Designing a minibinder against a Companilactobacillus LSM domain-containing protein

The target, an LSM domain-containing protein from Companilactobacillus, had the sequence: MKITDLGGKYVSVKISNGEIFKGFVEFVETEADADDGVSSIDLKGTKQFPYNDVNLRDDEIVSFKIINKKDIQ

The starting binder had the sequence: QEVEFSSEAAEEAFYRAQEKLPRRLRKRLLEAQRSPQAARELKREIEKIERNPVQRAFVQEFLRENPELAPIYERIKRLQ

Folding the sequences together gives this model.
Amino acid sequence: MKITDLGGKYVSVKISNGEIFKGFVEFVETEADADDGVSSIDLKGTKQFPYNDVNLRDDEIVSFKIINKKDIQ
Amino acid sequence: QEVEFSSEAAEEAFYRAQEKLPRRLRKRLLEAQRSPQAARELKREIEKIERNPVQRAFVQEFLRENPELAPIYERIKRLQ
């Protein structure tokens, strides 16, 4: 499963520095659409940024999993 | 609203997401001229943008750089 499969799902994503972002995948940018060929996802509703999306690139993601909405908090 | 960042990675992730908003907006503005449904959907999104100071700032700079889009944006914003 690649991050480009995560559109429309609630996820927990761990990045290289150990931070964990939990949110809804509102947008997916594929390798073909990306300027430098690196896919990414936009997460909505993270605890860190409840009012703004964050963009997480494939090359900074260590692991991810699909979660339930209630697990975001 | 001022955002505090726990790391450079979190800051970069935040700003990368906001920078994509103008690119999506151009396409949606043009679609809204051809589709009443697209216009209604975009109006709801514009209302969210206008309530978000960070997003509003990015959109206003984009409209300043692309003045031909500003009248379209304002018309959709004012749809009943």

All structures here were computed, and each verdict on binding is a prediction drawn from a modelled interface rather than a measurement.

The first design mutated the starting binder, its parent, with Phe5→Gln, Arg16→Glu and Lys20→Ala, and computed binding went down sharply. No reliable binding mode emerged. In the parent, Phe5 lay against target Phe49. In the first helix, Arg16 hydrogen-bonded to target Asn55 and formed a salt bridge with target Glu60, while Lys20 paired with target Glu29. Removing both positive charges, and placing a negative one near Glu60, probably suited this acidic surface badly.

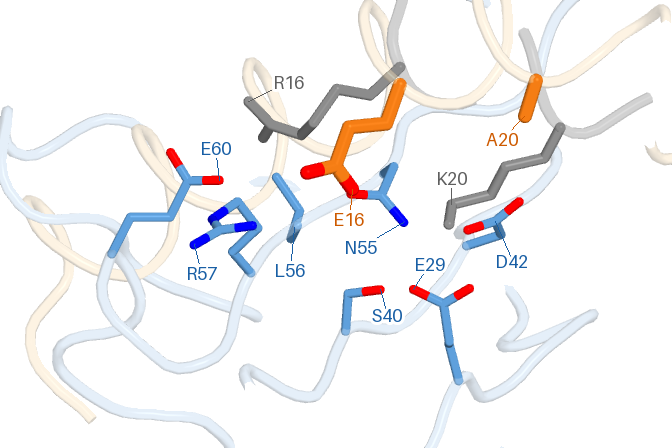
Arg16→Glu and Lys20→Ala laid onto the parent's pose near target Glu29, Asn55 and Glu60, with old side chains gray, new ones orange and target residues blue. Only one of the repeated predictions is pictured each time, with dashes for its possible hydrogen bonds; the text goes by what most predictions agree on, which may be fewer bonds.

The second design, Ser7→Ala, Ala10→Pro and Arg24→Ile, was a far poorer predicted binder and could not be placed with confidence. Ser7 had hydrogen-bonded to target Asn17 and Glu19, Ala10 had rested on target Phe49, and Arg24 had lain against target Phe27 while pairing with target Asp42. Alanine lacks the hydroxyl, isoleucine lacks the charge, and proline can distort a helix, so any of the three could have been responsible.

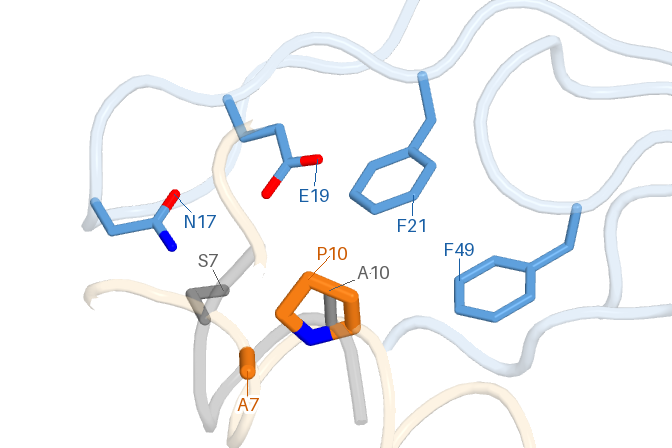
Ala10→Pro and Ser7→Ala with target Asn17, Glu19, Phe21 and Phe49.

Lys20→Ser and Gln55→Tyr, in the third design, were predicted to weaken binding greatly, again leaving the binder's position uncertain. Serine is too short and too neutral to replace Lys20 against target Glu29 and Asn55. The binder's Gln55, in the third helix, had only grazed target Asn52, though a bulky ring there may also have interfered.

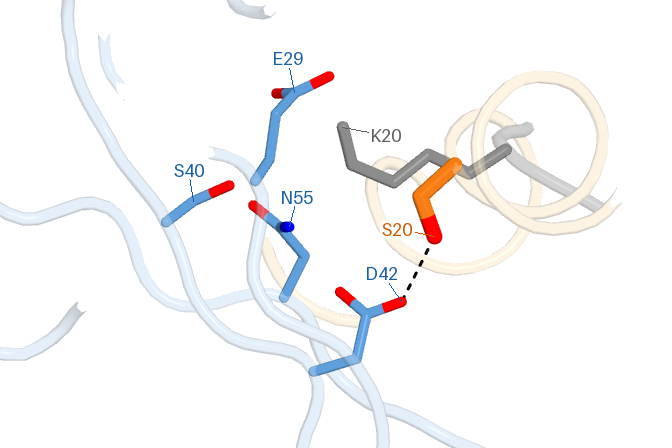
Lys20→Ser with target Glu29, Ser40, Asp42 and Asn55.

The fourth design combined Gln18→Leu with Arg24→Tyr and was expected to hurt binding severely. The model offered no dependable complex. Gln18, in the first helix, had hydrogen-bonded to target Asn52 and the backbone of target Asp53, which a leucine side chain cannot do. Tyrosine might lie against target Phe27, but cannot form a salt bridge with Asp42.

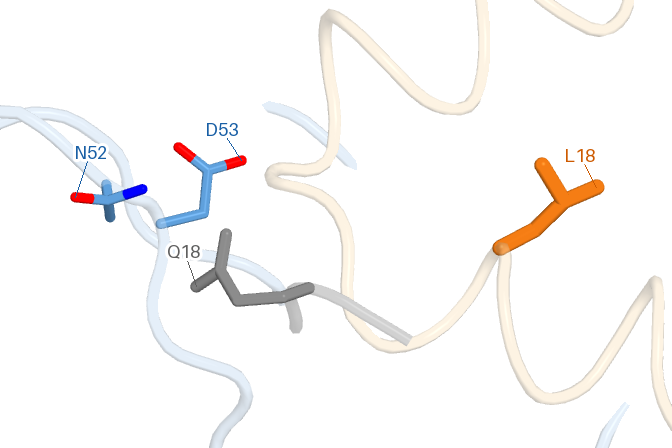
Gln18→Leu laid onto the parent's pose beside target Asn52 and Asp53.

With Glu4→Asp and Ala10→Gly, the fifth design's computed binding fell steeply. Glu4, in the opening loop, had brushed target Phe49, and aspartate made no lasting contact. Glycine only skimmed the ring on which Ala10 had rested, and the binder's Ser6, Ser7 and Gln18 each lost a hydrogen bond. Removing a methyl group may have loosened both the packing and the helix.

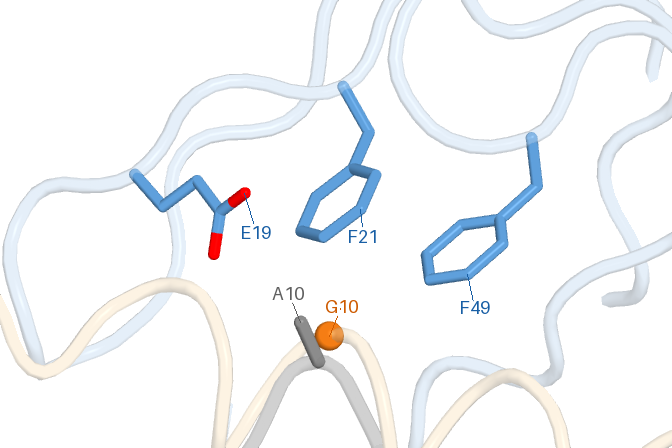
Ala10→Gly with target Glu19, Phe21 and Phe49.

The sixth design, Gln18→Arg and Arg24→Met, was predicted to diminish binding drastically, with no trustworthy placement on the target. Arginine might not fit where Gln18 had met target Asn52 and Asp53. Methionine kept much of Arg24's length for reaching target Phe27 but dropped the charge that complemented Asp42.

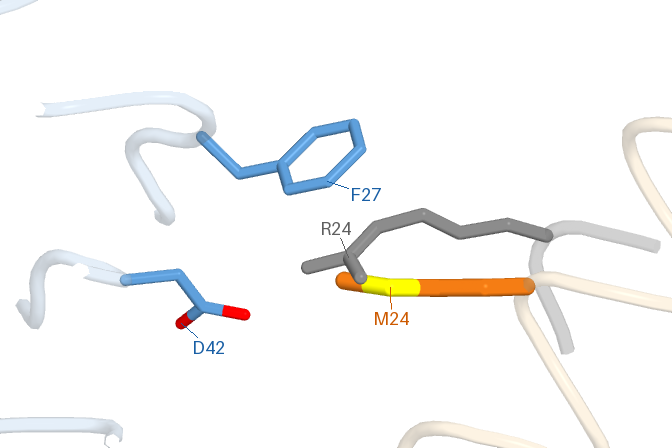
Arg24→Met laid onto the parent's pose beside target Phe27 and Asp42.

Phe14→Glu, Arg24→His and Gln55→Lys made the seventh design a much poorer predicted binder. Glu14 retained the phenylalanine's contacts with target Phe49 and Asn52 and added a hydrogen bond to the latter. His24 stayed against target Phe27 but traded the Asp42 salt bridge for a hydrogen bond, and Lys55 remained peripheral. The binder's Val3 and Phe5 left Phe49, perhaps because a carboxylate disrupted the nonpolar cluster around that ring.

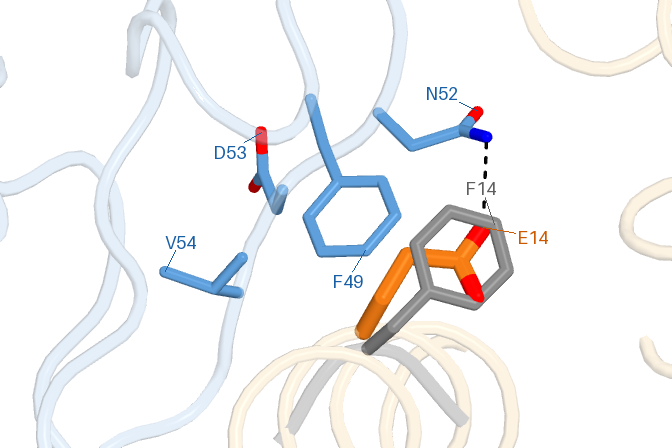
Phe14→Glu with target Phe49, Asn52, Asp53 and Val54.

The eighth design carried Phe14→Met, Ala17→Pro and Asn52→Trp, and computed binding dropped a long way. No convincing complex formed. Methionine removed a ring from beside target Phe49, and proline probably disturbed the helix where Ala17 had nestled against target Asp53, Val54 and Asn55. The binder's Asn52, in a loop, had hydrogen-bonded to the target's Asn52 and Tyr51 backbone, an arrangement tryptophan was unlikely to preserve.

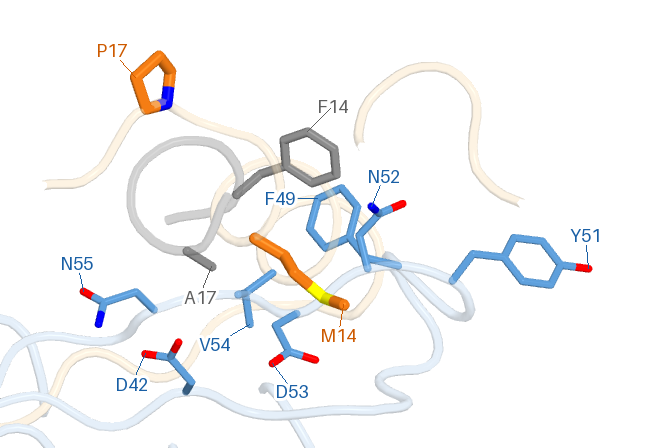
Ala17→Pro and Phe14→Met laid onto the parent's pose near target Phe49 and Asn52 through Asn55.

In the ninth design, Gln18→Asn and Gln55→Thr were expected to hurt binding substantially. Asparagine, one carbon shorter, lost Gln18's hold on target Asn52 and Asp53, although Thr55 gained a hydrogen bond to that Asn52. The binder's Glu45 also approached target Glu26, and repulsion between them may have contributed.

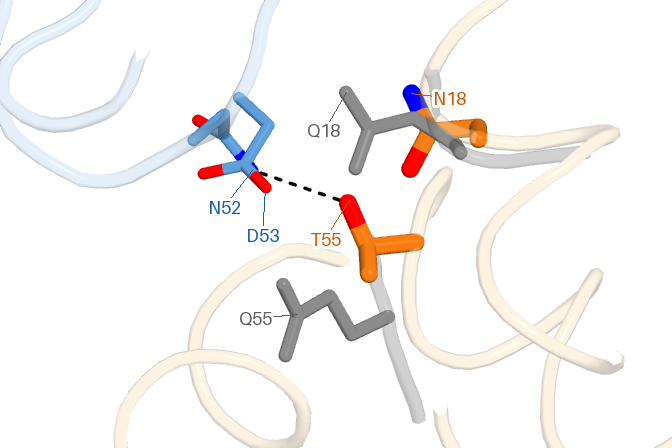
Gln18→Asn and Gln55→Thr with target Asn52 and Asp53.

The tenth design, Ser6→Phe and Ser7→Leu, was predicted to weaken binding. Both loop serines had hydrogen-bonded to target Glu19, and Ser7 also to Asn17. Neither greasy replacement held a contact, and the binder sat differently on the target, suggesting that these small polar residues helped to position it.

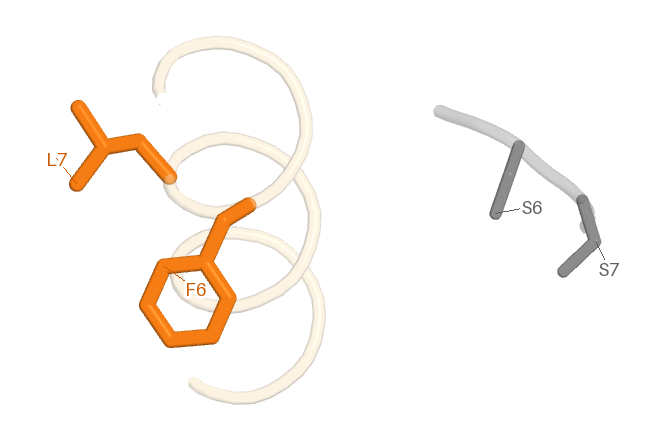
Ser7→Leu and Ser6→Phe, with the old binder laid onto the new pose and no target residue close enough to draw.

The eleventh design introduced Glu19→Arg and Pro22→Met into the binder's first helix and was predicted to boost binding. Neither position touched the target steadily before or after. The binder's Val54 gained packing against target Asn52, while Gln18 lost its contacts with that residue. These shifts did not explain the gain, though a steadier helix or a more positive charge might. This design became the parent.

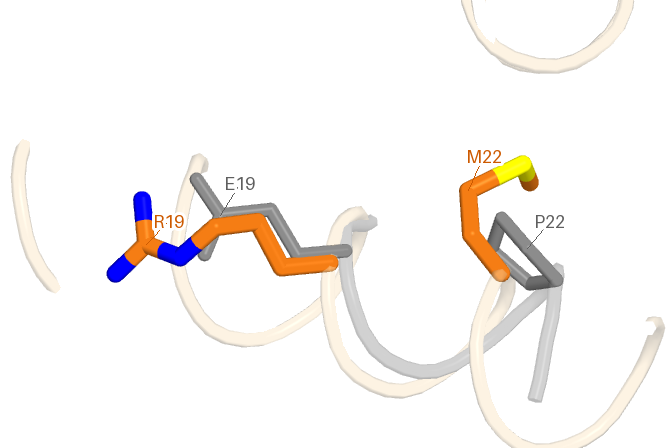
Binder Glu19→Arg and Pro22→Met, with no target residue close enough to draw.

Phe5→Leu, Ala9→Ile and Ala10→Phe gave a twelfth design whose computed binding went down. Ile9 met target Asn17 more fully than alanine had, and Phe10 spread beyond target Phe49 to Glu19, Phe21 and Gln48. However, Leu5 lost contact with Phe49, and Ser7 lost its hydrogen bonds. The added bulk may have displaced the opening loop.

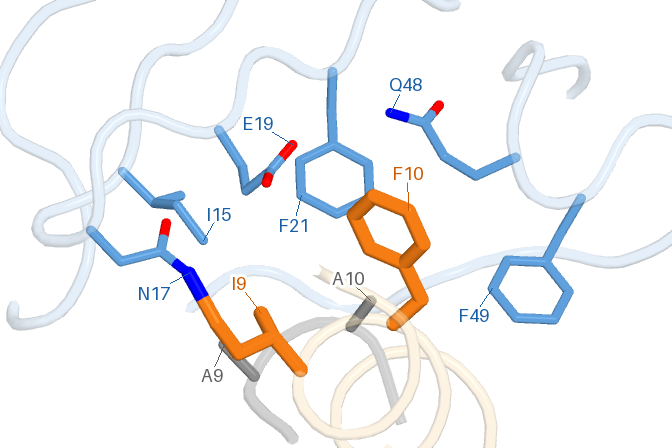
Ala10→Phe and Ala9→Ile with target Asn17, Glu19, Phe21, Gln48 and Phe49.

The thirteenth design, Ala17→Leu, Leu42→Ala and Ala70→Gly, left predicted binding about the same. Leu17 kept alanine's contacts and also reached target Asp42, while binder positions 42 and 70 stayed out of the interface. Arg16 lost a hydrogen bond to target Asn55 and neared the like-charged target Arg57, possibly cancelling the extra packing. The parent was retained.

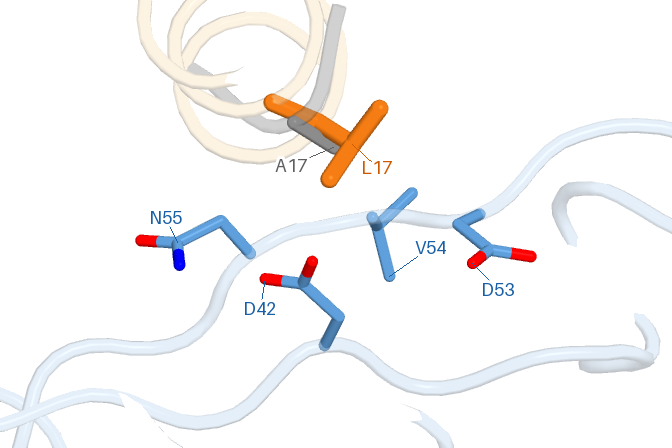
Ala17→Leu with target Asp42, Asp53, Val54 and Asn55.

Ala13→Lys and Gln55→Ala, in the fourteenth design, produced little change in computed binding and were not carried forward. Lys13 preserved the backbone hydrogen bond to target Asn55, lay along target Ile15, Phe21 and Leu56, and paired with Glu60. Ala55 still just grazed target Asn52. Any benefit may have been offset as Ser6 and Ser7 each lost a hydrogen bond and the binder's Glu12 approached Glu60.

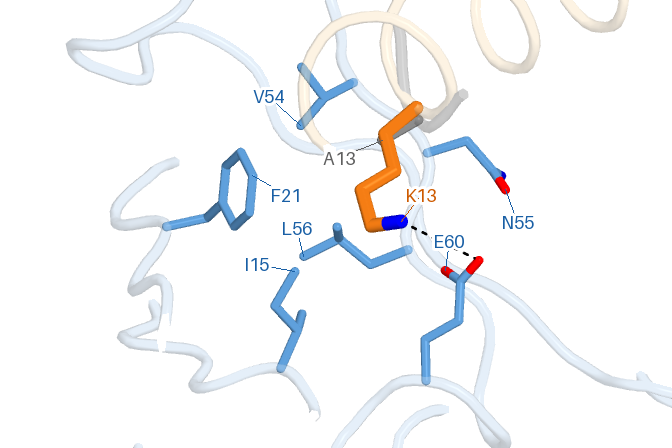
Ala13→Lys with target Ile15, Phe21, Asn55, Leu56 and Glu60.

The fifteenth design combined Gln18→Leu, Arg34→Ser and Phe62→Tyr and was a better predicted binder, becoming the new parent. Leu18 gave up glutamine's remaining hydrogen bond to the target Asp53 backbone, and positions 34 and 62 had no steady contacts either way. Ala13 gained packing on target Val54, while the binder's Val54 left target Asn52. The cause of the gain was unclear. Still, leucine was tolerated here, which cast suspicion on Arg24→Tyr in the fourth design, although its parent differed.

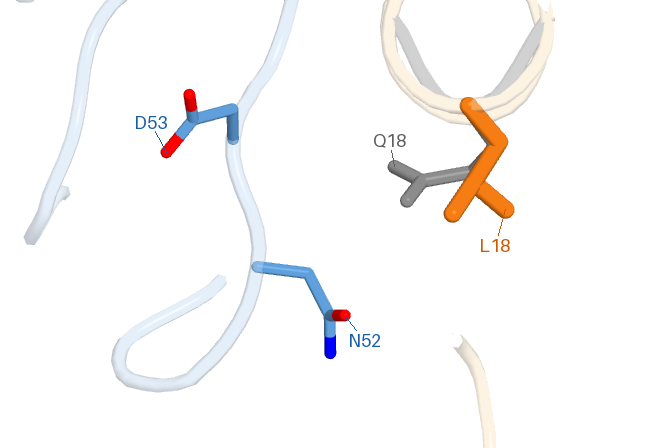
Gln18→Leu with target Asn52 and Asp53.

Phe5→Gln, Arg24→Gln and Gln55→Glu, in the sixteenth design, were predicted to diminish binding. Gln5 no longer reached target Phe49, Gln24 held neither target Phe27 nor Asp42, and Glu55 stayed marginal. Lys20 picked up a salt bridge to Asp42, apparently too little to compensate as Val3, Ser6 and Ser7 also lost contacts.

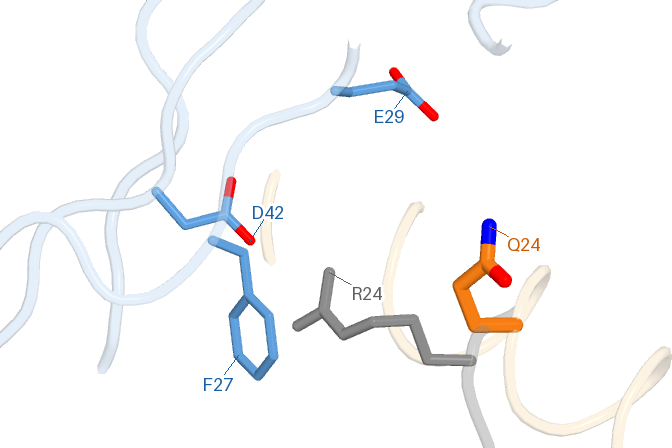
Arg24→Gln with target Phe27, Glu29 and Asp42.

The fifteenth design was therefore the best overall. Carrying Gln18→Leu, Glu19→Arg, Pro22→Met, Arg34→Ser and Phe62→Tyr, it was a far better predicted binder than the start, with a confidently modelled interface.

Its sequence was: QEVEFSSEAAEEAFYRALRKLMRRLRKRLLEAQSSPQAARELKREIEKIERNPVQRAFVQEYLRENPELAPIYERIKRLQ

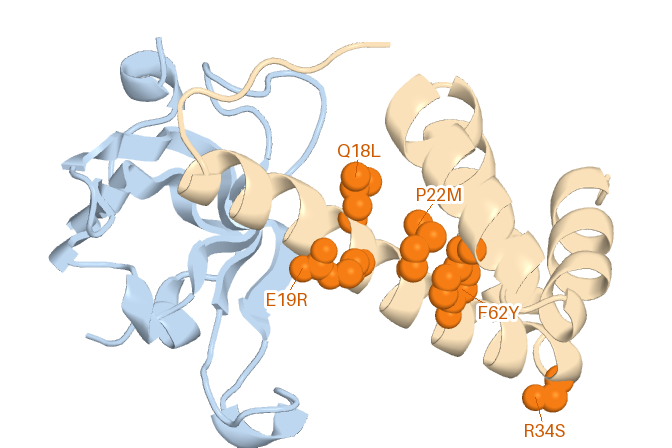
The final complex, with the target pale blue, the binder pale orange and side chains that differ from the start as orange spheres.

For this target, the predictions favored nonpolar binder residues around target Phe49, namely Val3, Phe5, Ala10 and Phe14, with small hydroxyl-bearing Ser6 and Ser7 facing target Glu19 and Asn17. They favored long, positive side chains at binder positions 16, 20 and 24, paired with target Glu60, Glu29 and Asp42. Alanine sufficed at positions 13 and 17 along target Val54 and Asn55, and the binder's Asn52 supplied hydrogen bonds to target Tyr51 and Asn52.

Because mutations always came in groups, these preferences remained inferences. The predictions argued against removing those positive charges, replacing either interface phenylalanine, making the serines greasy, or putting proline or glycine on the first helix's binding face. Extra contacts did not ensure better computed binding, and both gains came from keeping the central contacts while changing residues around them.